Changes to a minibinder against a Helicobacter anseris Knr4/Smi1-like protein

The starting design was a 64-residue helical minibinder directed at a Knr4/Smi1-like domain-containing protein from Helicobacter anseris. Every structure and binding effect described here was computed, not measured.

Target sequence: MINRVKTIEDSLKITLPKDYAKFINNIGYYDGEYYEVYGFLESFENIDDYPCVIGVTKRYRKDHPLFKQTEIAIHFDEYLNTIVSIDCEDGAVYNTSFLEKEKIAKNFEEWFKDLLRIENKAIQEEQNL

Starting design: NAELRFERDHVKIFIKNAEKKIKRLERLLAKGKNVEEIRRMIADAEERKAELEAEYAEYEEALA

Structure prediction before any mutation:
């Protein structure tokens, strides 16, 4: 039997914040109409590739100079061209661009709640076309 | 060649998002409202997707 949280923590050598661990256990992965949140499901064929949080995080750790070894990648903002991450040291959510890093939420729970609000608004607006 | 892998991986994300947009627009088209405008939006999204696929192929060739 696979423990999702332990698999991520062992693979990435970090301890997940409790709110993201809860998302992993309850949902595992979010693939919305407009927004995607990286995670882990037992059905993923290759954990080293998108959209698995393990694979995405390893790629950014390797290739992006501002991406910290304590961070996990949870989303990519196409509009801003930024990596969205949780820093597991403080539990906060950051945007990372080529030149800078900016804290954008105090934790995953706040970030994900706002993401879902935006997602639902976009769905409703599109239905009114 | 970290920069090229970064660019390629992100173009792949953009292609997935374009595909999602096309599917959403096709569902709206089936409703029968604003058909002409929605068809135009689909055509624009298909063109964007084709441009991204060409970019992806160029990055793949460069990384080979």
């Amino acid at each position: 039997m696979i423990n999702r949280v332990k698999t991520i923590e062992d693979s990435l050598k970090i301890t997940l914040p409790k709110d993201y661990a809860k998302f992993i256990n309850n949902i595992g992965y979010y693939d919305g109409e407009y927004y995607e949140v990286y995670g882990f499901l037992e059905s993923f064929e290759n954990i080293d590739d998108y959209p698995c949080v393990i694979g995405v995080t390893k790629r950014y750790r390797k290739d992006h100079p501002l991406f910290k070894q304590t961070e996990i990648a949870i989303h990519f903002d196409e509009y801003l061209n930024t990596i969205v991450s949780i820093d597991c040291e403080d539990g906060a959510v950051y945007n990372t661009s080529f030149l800078e890093k900016e804290k954008i939420a105090k934790n995953f729970e706040e970030w994900f709640k706002d993401l879902l609000r935006i997602e639902n608004k976009a769905i409703q607006e599109e239905q009114n076309l | 060649n970290a920069e090229l892998r970064f660019e390629r991986d992100h173009v792949k994300i953009f292609i997935k998002n374009a595909e999602k947009k096309i599917k959403r627009l096709e569902r709206l088209l089936a409703k029968g409202k604003n058909v002409e405008e929605i068809r135009r939006m689909i055509a624009d999204a298909e063109e964007r997707k084709a441009e991204l696929e060409a970019e992806y192929a160029e990055y793949e060739e460069a990384l080979a």

The binder laid its first helix across the target. Near the helix's start, Phe6 and His10 rested on the target's Tyr60. In the middle, Ile13 and Phe14 covered the target's Phe76, with Phe14 also against Glu78. Farther along, the binder's Lys16, Lys20, Arg24 and Arg27 met the target's acidic Asp31, Glu33, Glu36 and Glu126. Each round was built on, and compared with, the best design so far, called the template.

Round 1 was the Lys33Val variant. Predicted verdict: an impaired binder. Neither side chain at this binder loop position held a steady contact with the target, so the contacts did not explain the loss. The change was dropped.

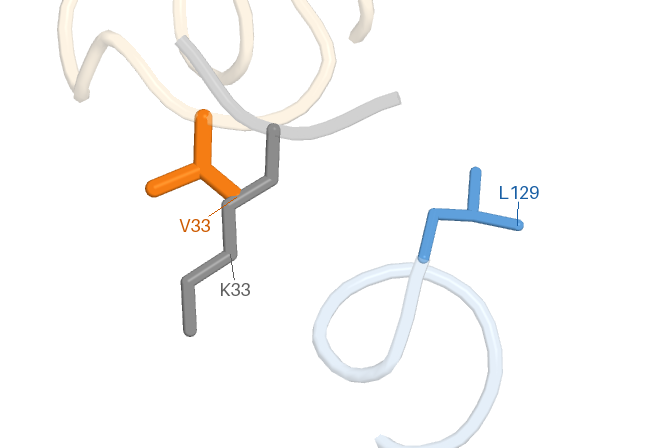
Lys33Val near target Leu129, with the old side chain gray, the new one orange and target residues blue, as in all the close-ups. Only one of the repeated predictions is pictured each time, with dashes for its possible hydrogen bonds; a bond that most other predictions lack is treated as absent in the text.

In round 2, modelling placed Phe14Arg above the template. The arginine still lay against the target's Phe76 and Glu78, but added a salt bridge to Glu78 and hydrogen bonds to its backbone and to Asn81. A long side chain with a charged tip seemed to suit a site that was part aromatic and part acidic. Although the binder's Lys12 lost its salt bridge to target Asp49, this variant became the template.

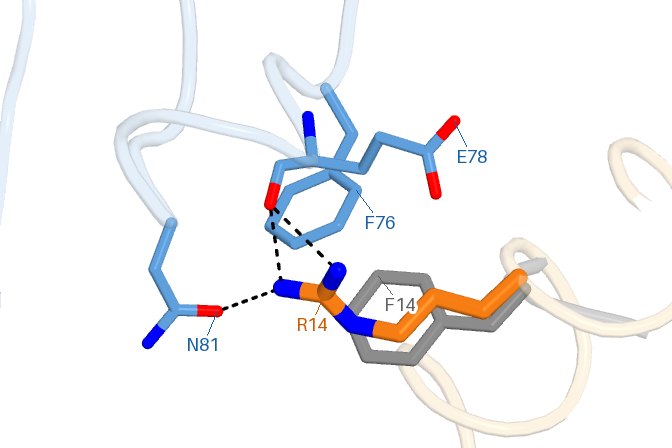
Phe14Arg with target Phe76, Glu78 and Asn81.

With Ala2Gln and Arg27Gln in round 3, predicted affinity fell sharply. Gln2 reached the target's Pro65 as well as Asp63, while Gln27 gave up the salt bridge to target Glu33. The binder shifted, and its Phe6 left the target's Tyr60 and Ile83 for Ser97 and Phe98. Either change could have been responsible, and neither was kept.

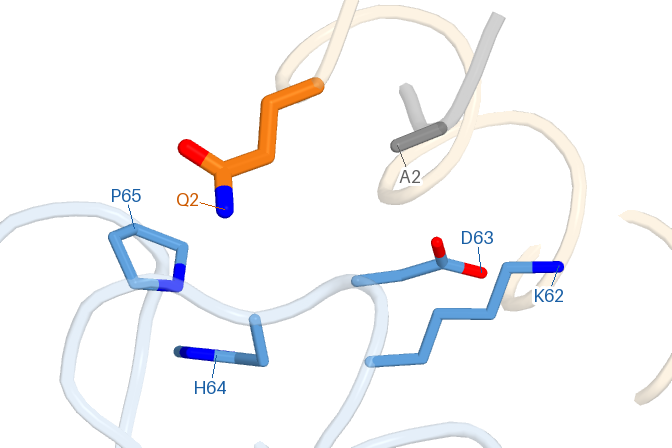
Ala2Gln with target Lys62, Asp63, His64 and Pro65.

Round 4 paired Phe6Ile with Glu47Arg. Predicted verdict: an improved binder. Ile6 kept the target's Tyr60 and His64, let go of Ile83, and picked up Asp63 and Phe98. Position 47, on the binder's second helix, made no steady target contact before or after. A better fit of the branched side chain was plausible, but so was a longer-range benefit of added positive charge near an acidic surface. Both changes entered the template.

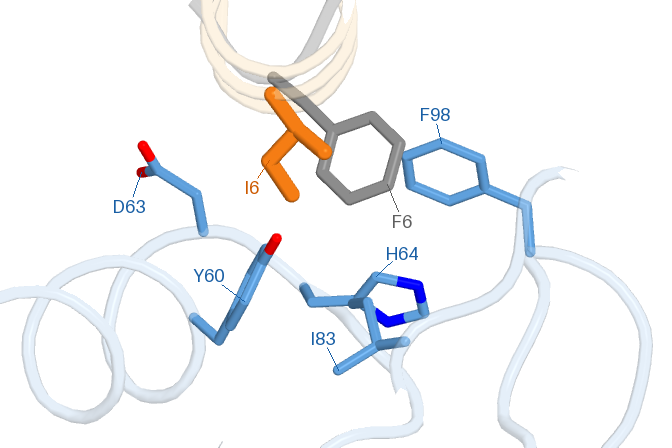
Phe6Ile with target Tyr60, Asp63, His64, Ile83 and Phe98.

Round 5 tried Arg14Tyr, which was computed to fall below the template. Tyrosine preserved the packing on target Phe76 and Glu78 and the hydrogen bond to Asn81, but lost the salt bridge and backbone bond to Glu78. As with the original phenylalanine, a neutral ring apparently served this acidic spot less well.

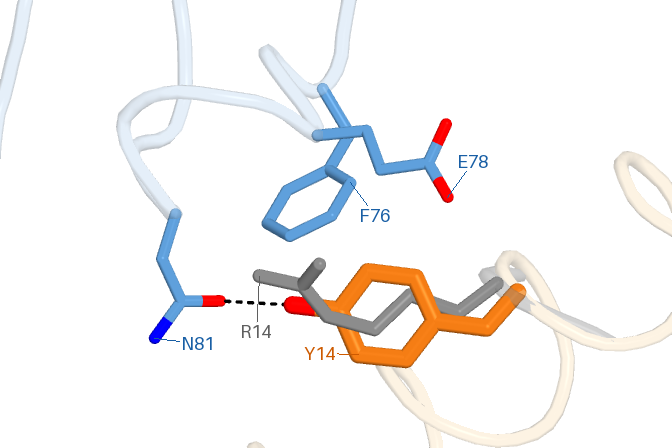
Arg14Tyr with target Phe76, Glu78 and Asn81.

Given Asn17Asp and Leu25Ile in round 6, affinity was expected to decrease. The binder's Asn17 had donated a hydrogen bond to target Glu78, whereas aspartate put a negative charge beside it. Position 25 only grazed target Glu126 in either form. Repulsion was the likelier cause, though the changes were not separated.

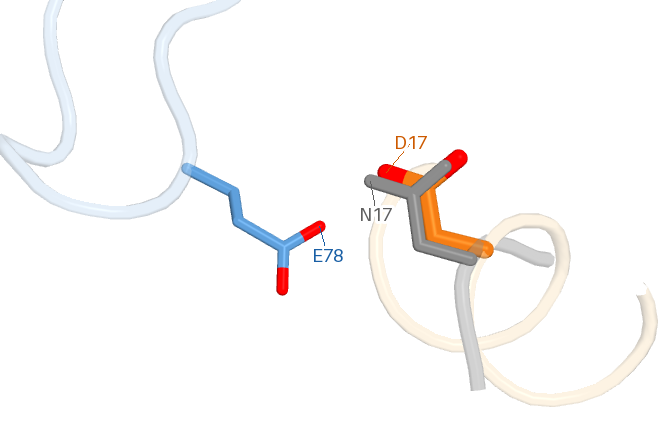
Asn17Asp with target Glu78.

Round 7 combined Glu3Ala and Arg14Lys. Predicted verdict: an equivalent binder, leaving the template unchanged. Ala3 touched the target's Phe98 as glutamate had. Lys14 kept the packing and the bond to target Asn81, but not the salt bridge or backbone bond to Glu78. Its contacts thus matched those of tyrosine, suggesting that positive charge near Glu78 mattered more than those particular bonds.

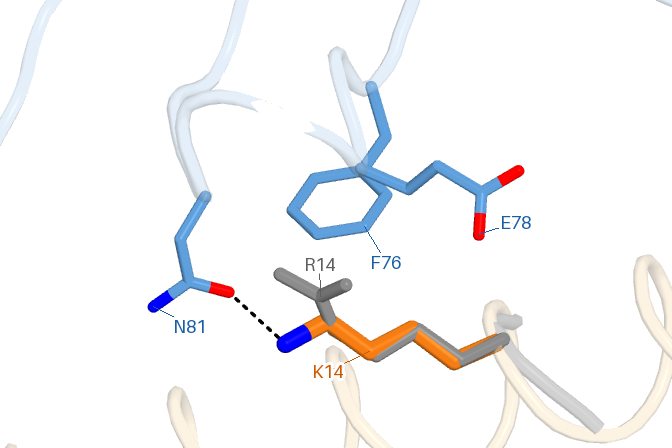
Arg14Lys with target Phe76, Glu78 and Asn81.

In round 8, modelling put Ile13Met level with the template. Both side chains lay against the target's Tyr50 and Phe76, so this aromatic patch appeared to accept either hydrophobic shape. The binder's His10 traded packing on target Tyr60 for contact with Asn81, a shift that recurred in both level and poorer variants and so said little. Ile13 stayed.

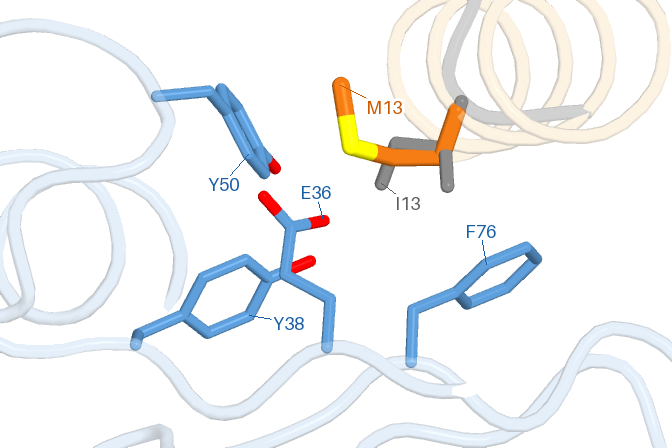
Ile13Met with target Glu36, Tyr38, Tyr50 and Phe76.

With Ala2Ile and Arg27Tyr in round 9, predicted affinity declined. The larger Ile2 found nothing beyond the target's Asp63, and Tyr27 made no steady contact where arginine had paired with target Glu33. As in round 3, enlarging position 2 and removing that salt bridge came together, so their costs could not be told apart.

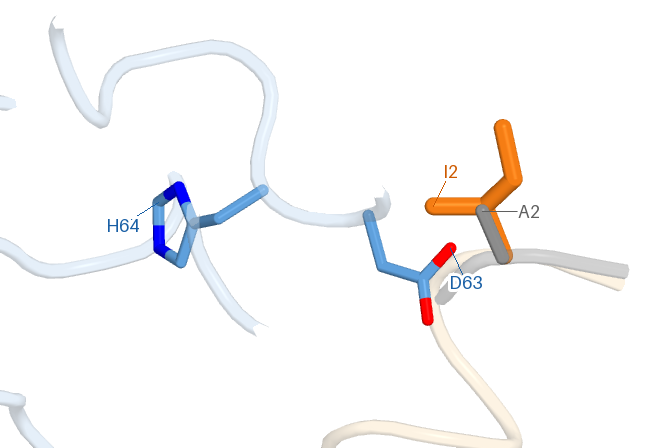
Ala2Ile with target Asp63 and His64.

Round 10 was the Ala2Ser and Arg14Lys variant. Predicted verdict: an equivalent binder, which was not carried forward. Serine, nearly as small as alanine, still sat against target Asp63. Lys14 repeated its earlier contacts with target Phe76, Glu78 and Asn81, strengthening the inference that either basic residue could serve there.

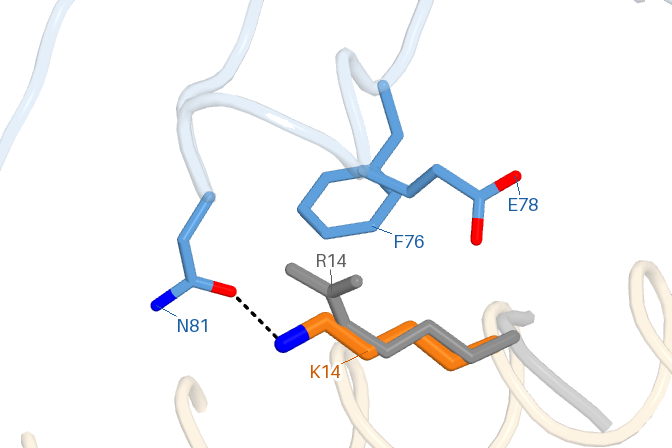
Arg14Lys, from the variant with Ala2Ser, beside target Phe76, Glu78 and Asn81.

In round 11, Asn17Gln with Arg24Phe was computed to lie far below the template. Gln17 touched target Glu78 without hydrogen bonding to it. Arg24 had bonded to the target's Glu33 backbone, formed a salt bridge with Glu126 and leaned on Tyr34; phenylalanine lost all three, keeping only packing on the two glutamates. The binder's Leu28 also came off Glu126. Losing polar links at two sites probably contributed to the size of the drop.

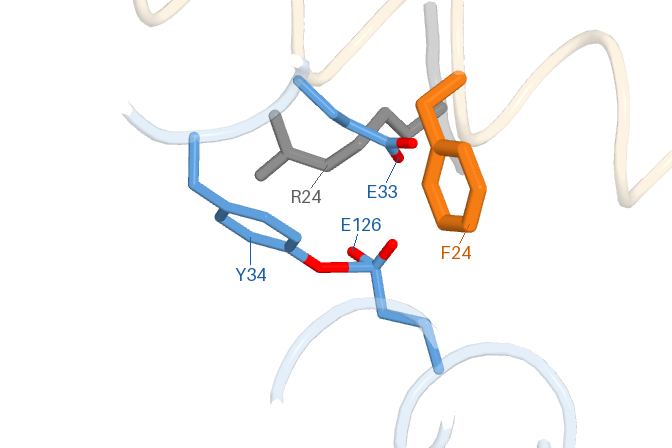
Arg24Phe with target Glu33, Tyr34 and Glu126.

Given Lys16Tyr in round 12, affinity was expected to stay about the same. A salt bridge to target Glu36 gave way to a hydrogen bond with target Asp31, perhaps an even exchange. Positive charge therefore seemed optional here, though the template retained Lys16.

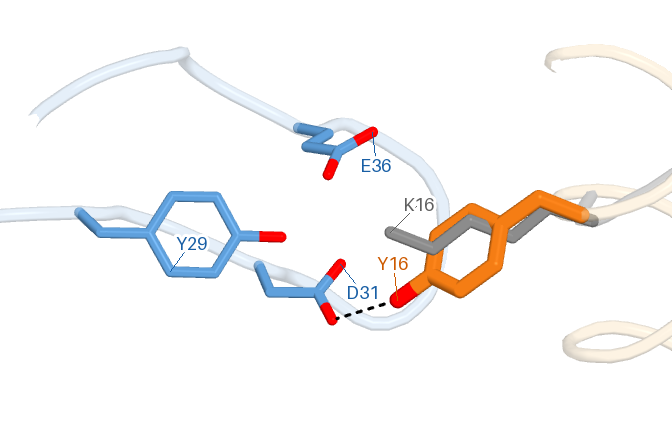
Lys16Tyr with target Tyr29, Asp31 and Glu36.

Round 13 paired Arg5Phe with Arg24Met. Predicted verdict: an impaired binder. Phe5 removed a like-charge approach to the target's Lys62, but also the salt bridge to Asp63, which it hardly reached. Met24 lay along target Glu33 and Glu126 without arginine's polar bonds or its contact with Tyr34. Both changes set hydrophobic groups beside acids, and either could have been costly.

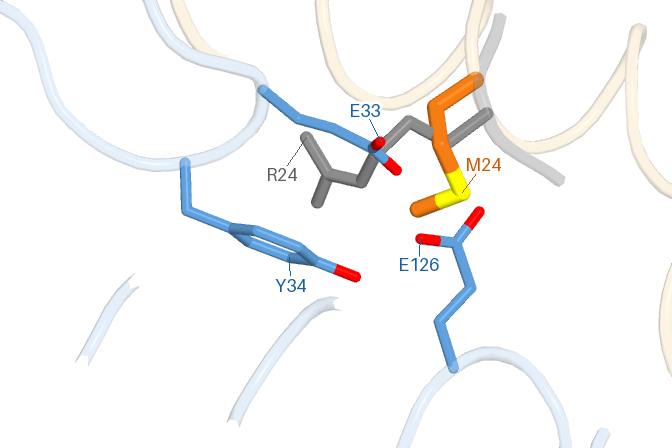
Arg24Met with target Glu33, Tyr34 and Glu126.

In round 14, modelling placed Lys16Glu with Lys20Gly far below the template. The lysines had held the target's Glu36, Asp31 and Gly32 backbone. Without them the binder sat differently: Glu16 now bonded to target Tyr50 and Arg59, close to the like-charged Asp63, and Gly20 just brushed Tyr50. Charge reversal, the lost Lys20 bonds and glycine's tendency to loosen helices were all possible causes.

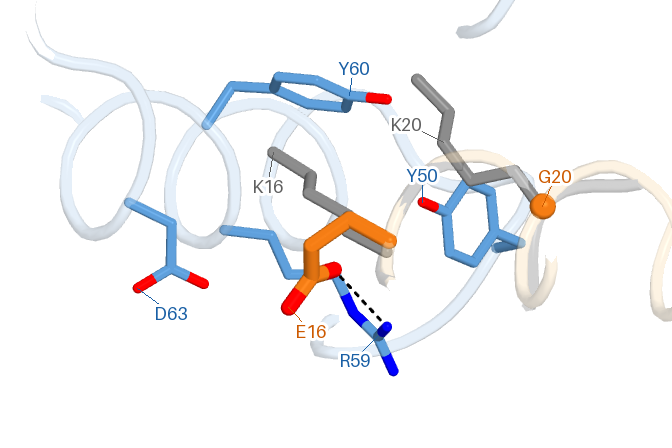
Lys16Glu and Lys20Gly, with the old binder laid onto the new pose, beside target Tyr50, Arg59, Tyr60 and Asp63.

With Asn17Tyr in round 15, predicted affinity held roughly steady. The ring stayed against target Glu78 and reached across to Glu36, where it packed and formed a hydrogen bond. One bond to an acid had apparently replaced another, something neither aspartate nor glutamine had managed. The template kept Asn17.

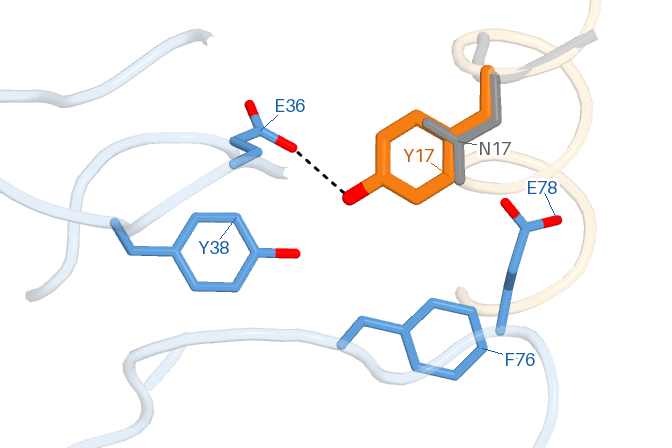
Asn17Tyr with target Glu36, Tyr38, Phe76 and Glu78.

Round 16 combined Ala2Ser and Ile6Ala. Predicted verdict: an impaired binder. Ser2 kept its contact with target Asp63, but Ala6 reached only Phe98, losing the target's Tyr60, Asp63 and His64. Since Ser2 had been tolerated in round 10, the missing hydrophobic bulk at position 6 was the more likely cause.

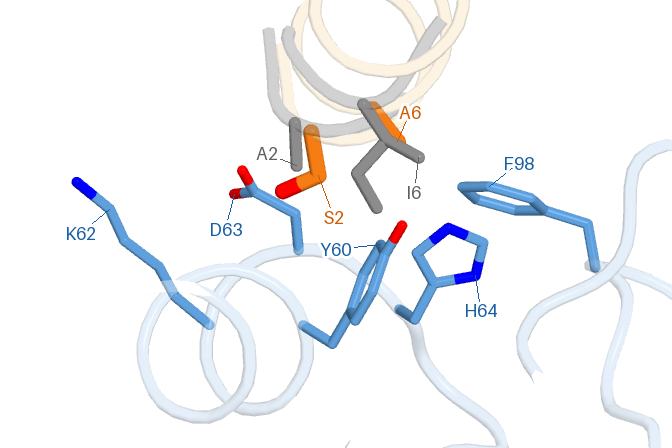
Ile6Ala and Ala2Ser with target Tyr60, Lys62, Asp63, His64 and Phe98.

In round 17, Arg24Glu was computed to fall below the template. The new carboxylate sat near the target's Glu33 and Glu126, where repulsion presumably replaced arginine's salt bridge and backbone bond. The binder's neighbouring Arg27 also lost its salt bridge to Glu33.

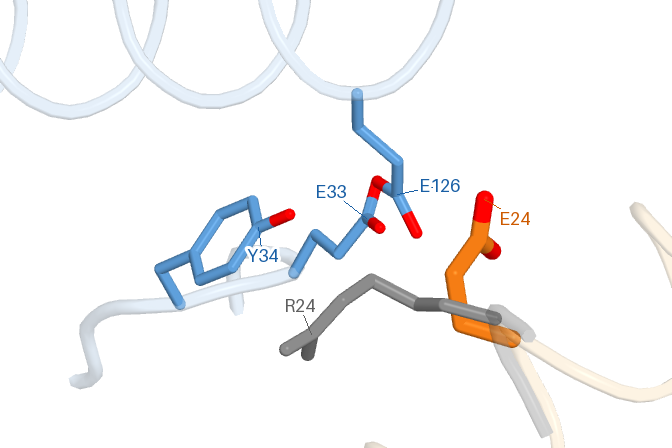
Arg24Glu with target Glu33, Tyr34 and Glu126.

Given Arg24Lys in round 18, affinity was expected to decrease. Lysine hydrogen bonded to target Tyr34 and lay against it and Glu126, but lost Glu33 and formed no salt bridge. Charge alone was apparently insufficient here, unlike at position 14; arginine's broad guanidinium group may have been needed to link both sides of the site.

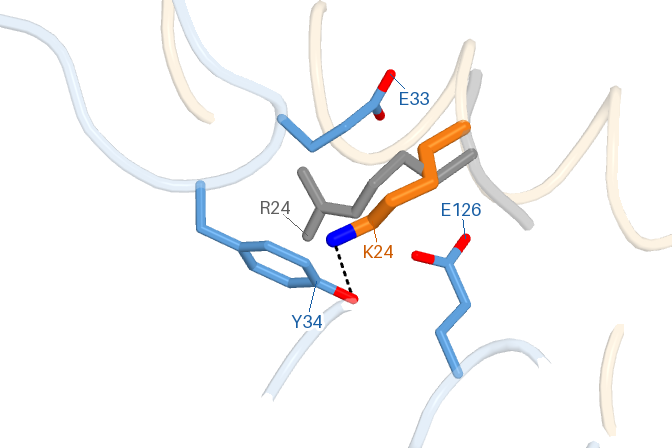
Arg24Lys with target Glu33, Tyr34 and Glu126.

Round 19 was the Ile6Lys variant. Predicted verdict: an impaired binder. Lysine made only glancing contact with the target's His64 and none with Tyr60, Asp63 or Phe98, and the binder's Glu3 also slipped off Phe98. This largely aromatic site seemed to favor hydrophobic bulk over a flexible, charged chain.

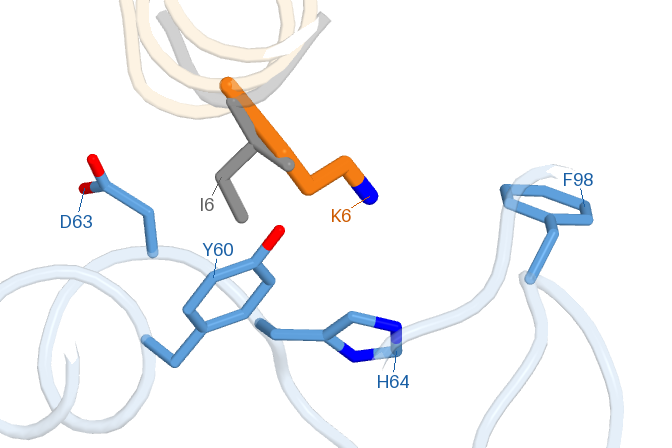
Ile6Lys with target Tyr60, Asp63, His64 and Phe98.

The best design overall was the round 4 template, carrying Phe6Ile, Phe14Arg and Glu47Arg. It was predicted to bind far better than the starting design, with a confidently modelled interface.

Final design: NAELRIERDHVKIRIKNAEKKIKRLERLLAKGKNVEEIRRMIADAERRKAELEAEYAEYEEALA

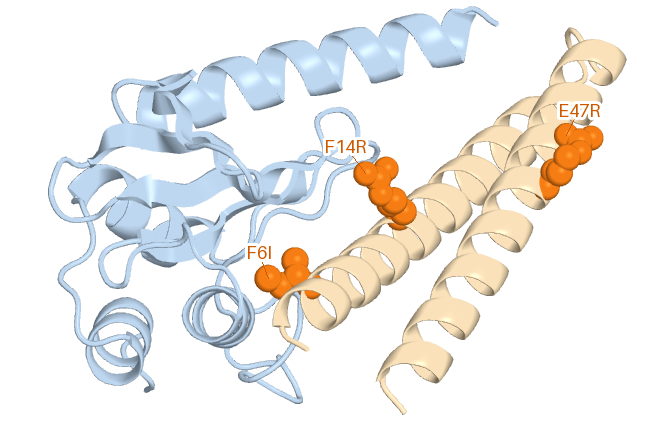
The final complex, with the target pale blue, the binder pale orange and the side chains that differ from the start as orange spheres.

For this target, the predictions favored a helix with hydrophobic side chains on the aromatic patches and basic ones facing the acids. Binder position 6 did best with isoleucine against target Tyr60, His64 and Phe98, and position 13 took isoleucine or methionine against Tyr50 and Phe76. Position 14 favored arginine, or probably lysine, beside target Glu78, while position 24 specifically favored arginine between Glu33 and Glu126. Positions 16 and 17 accepted different hydrogen-bond donors, including tyrosine. Paired changes gave weaker support for keeping the binder's Arg5, Lys20 and Arg27, and a small residue at position 2.

The predictions argued against acidic residues at binder position 24 and probably 16 and 17, aromatic rings at 14, lysine or alanine at 6, and valine at loop position 33, although the contacts offered no reason for that last loss.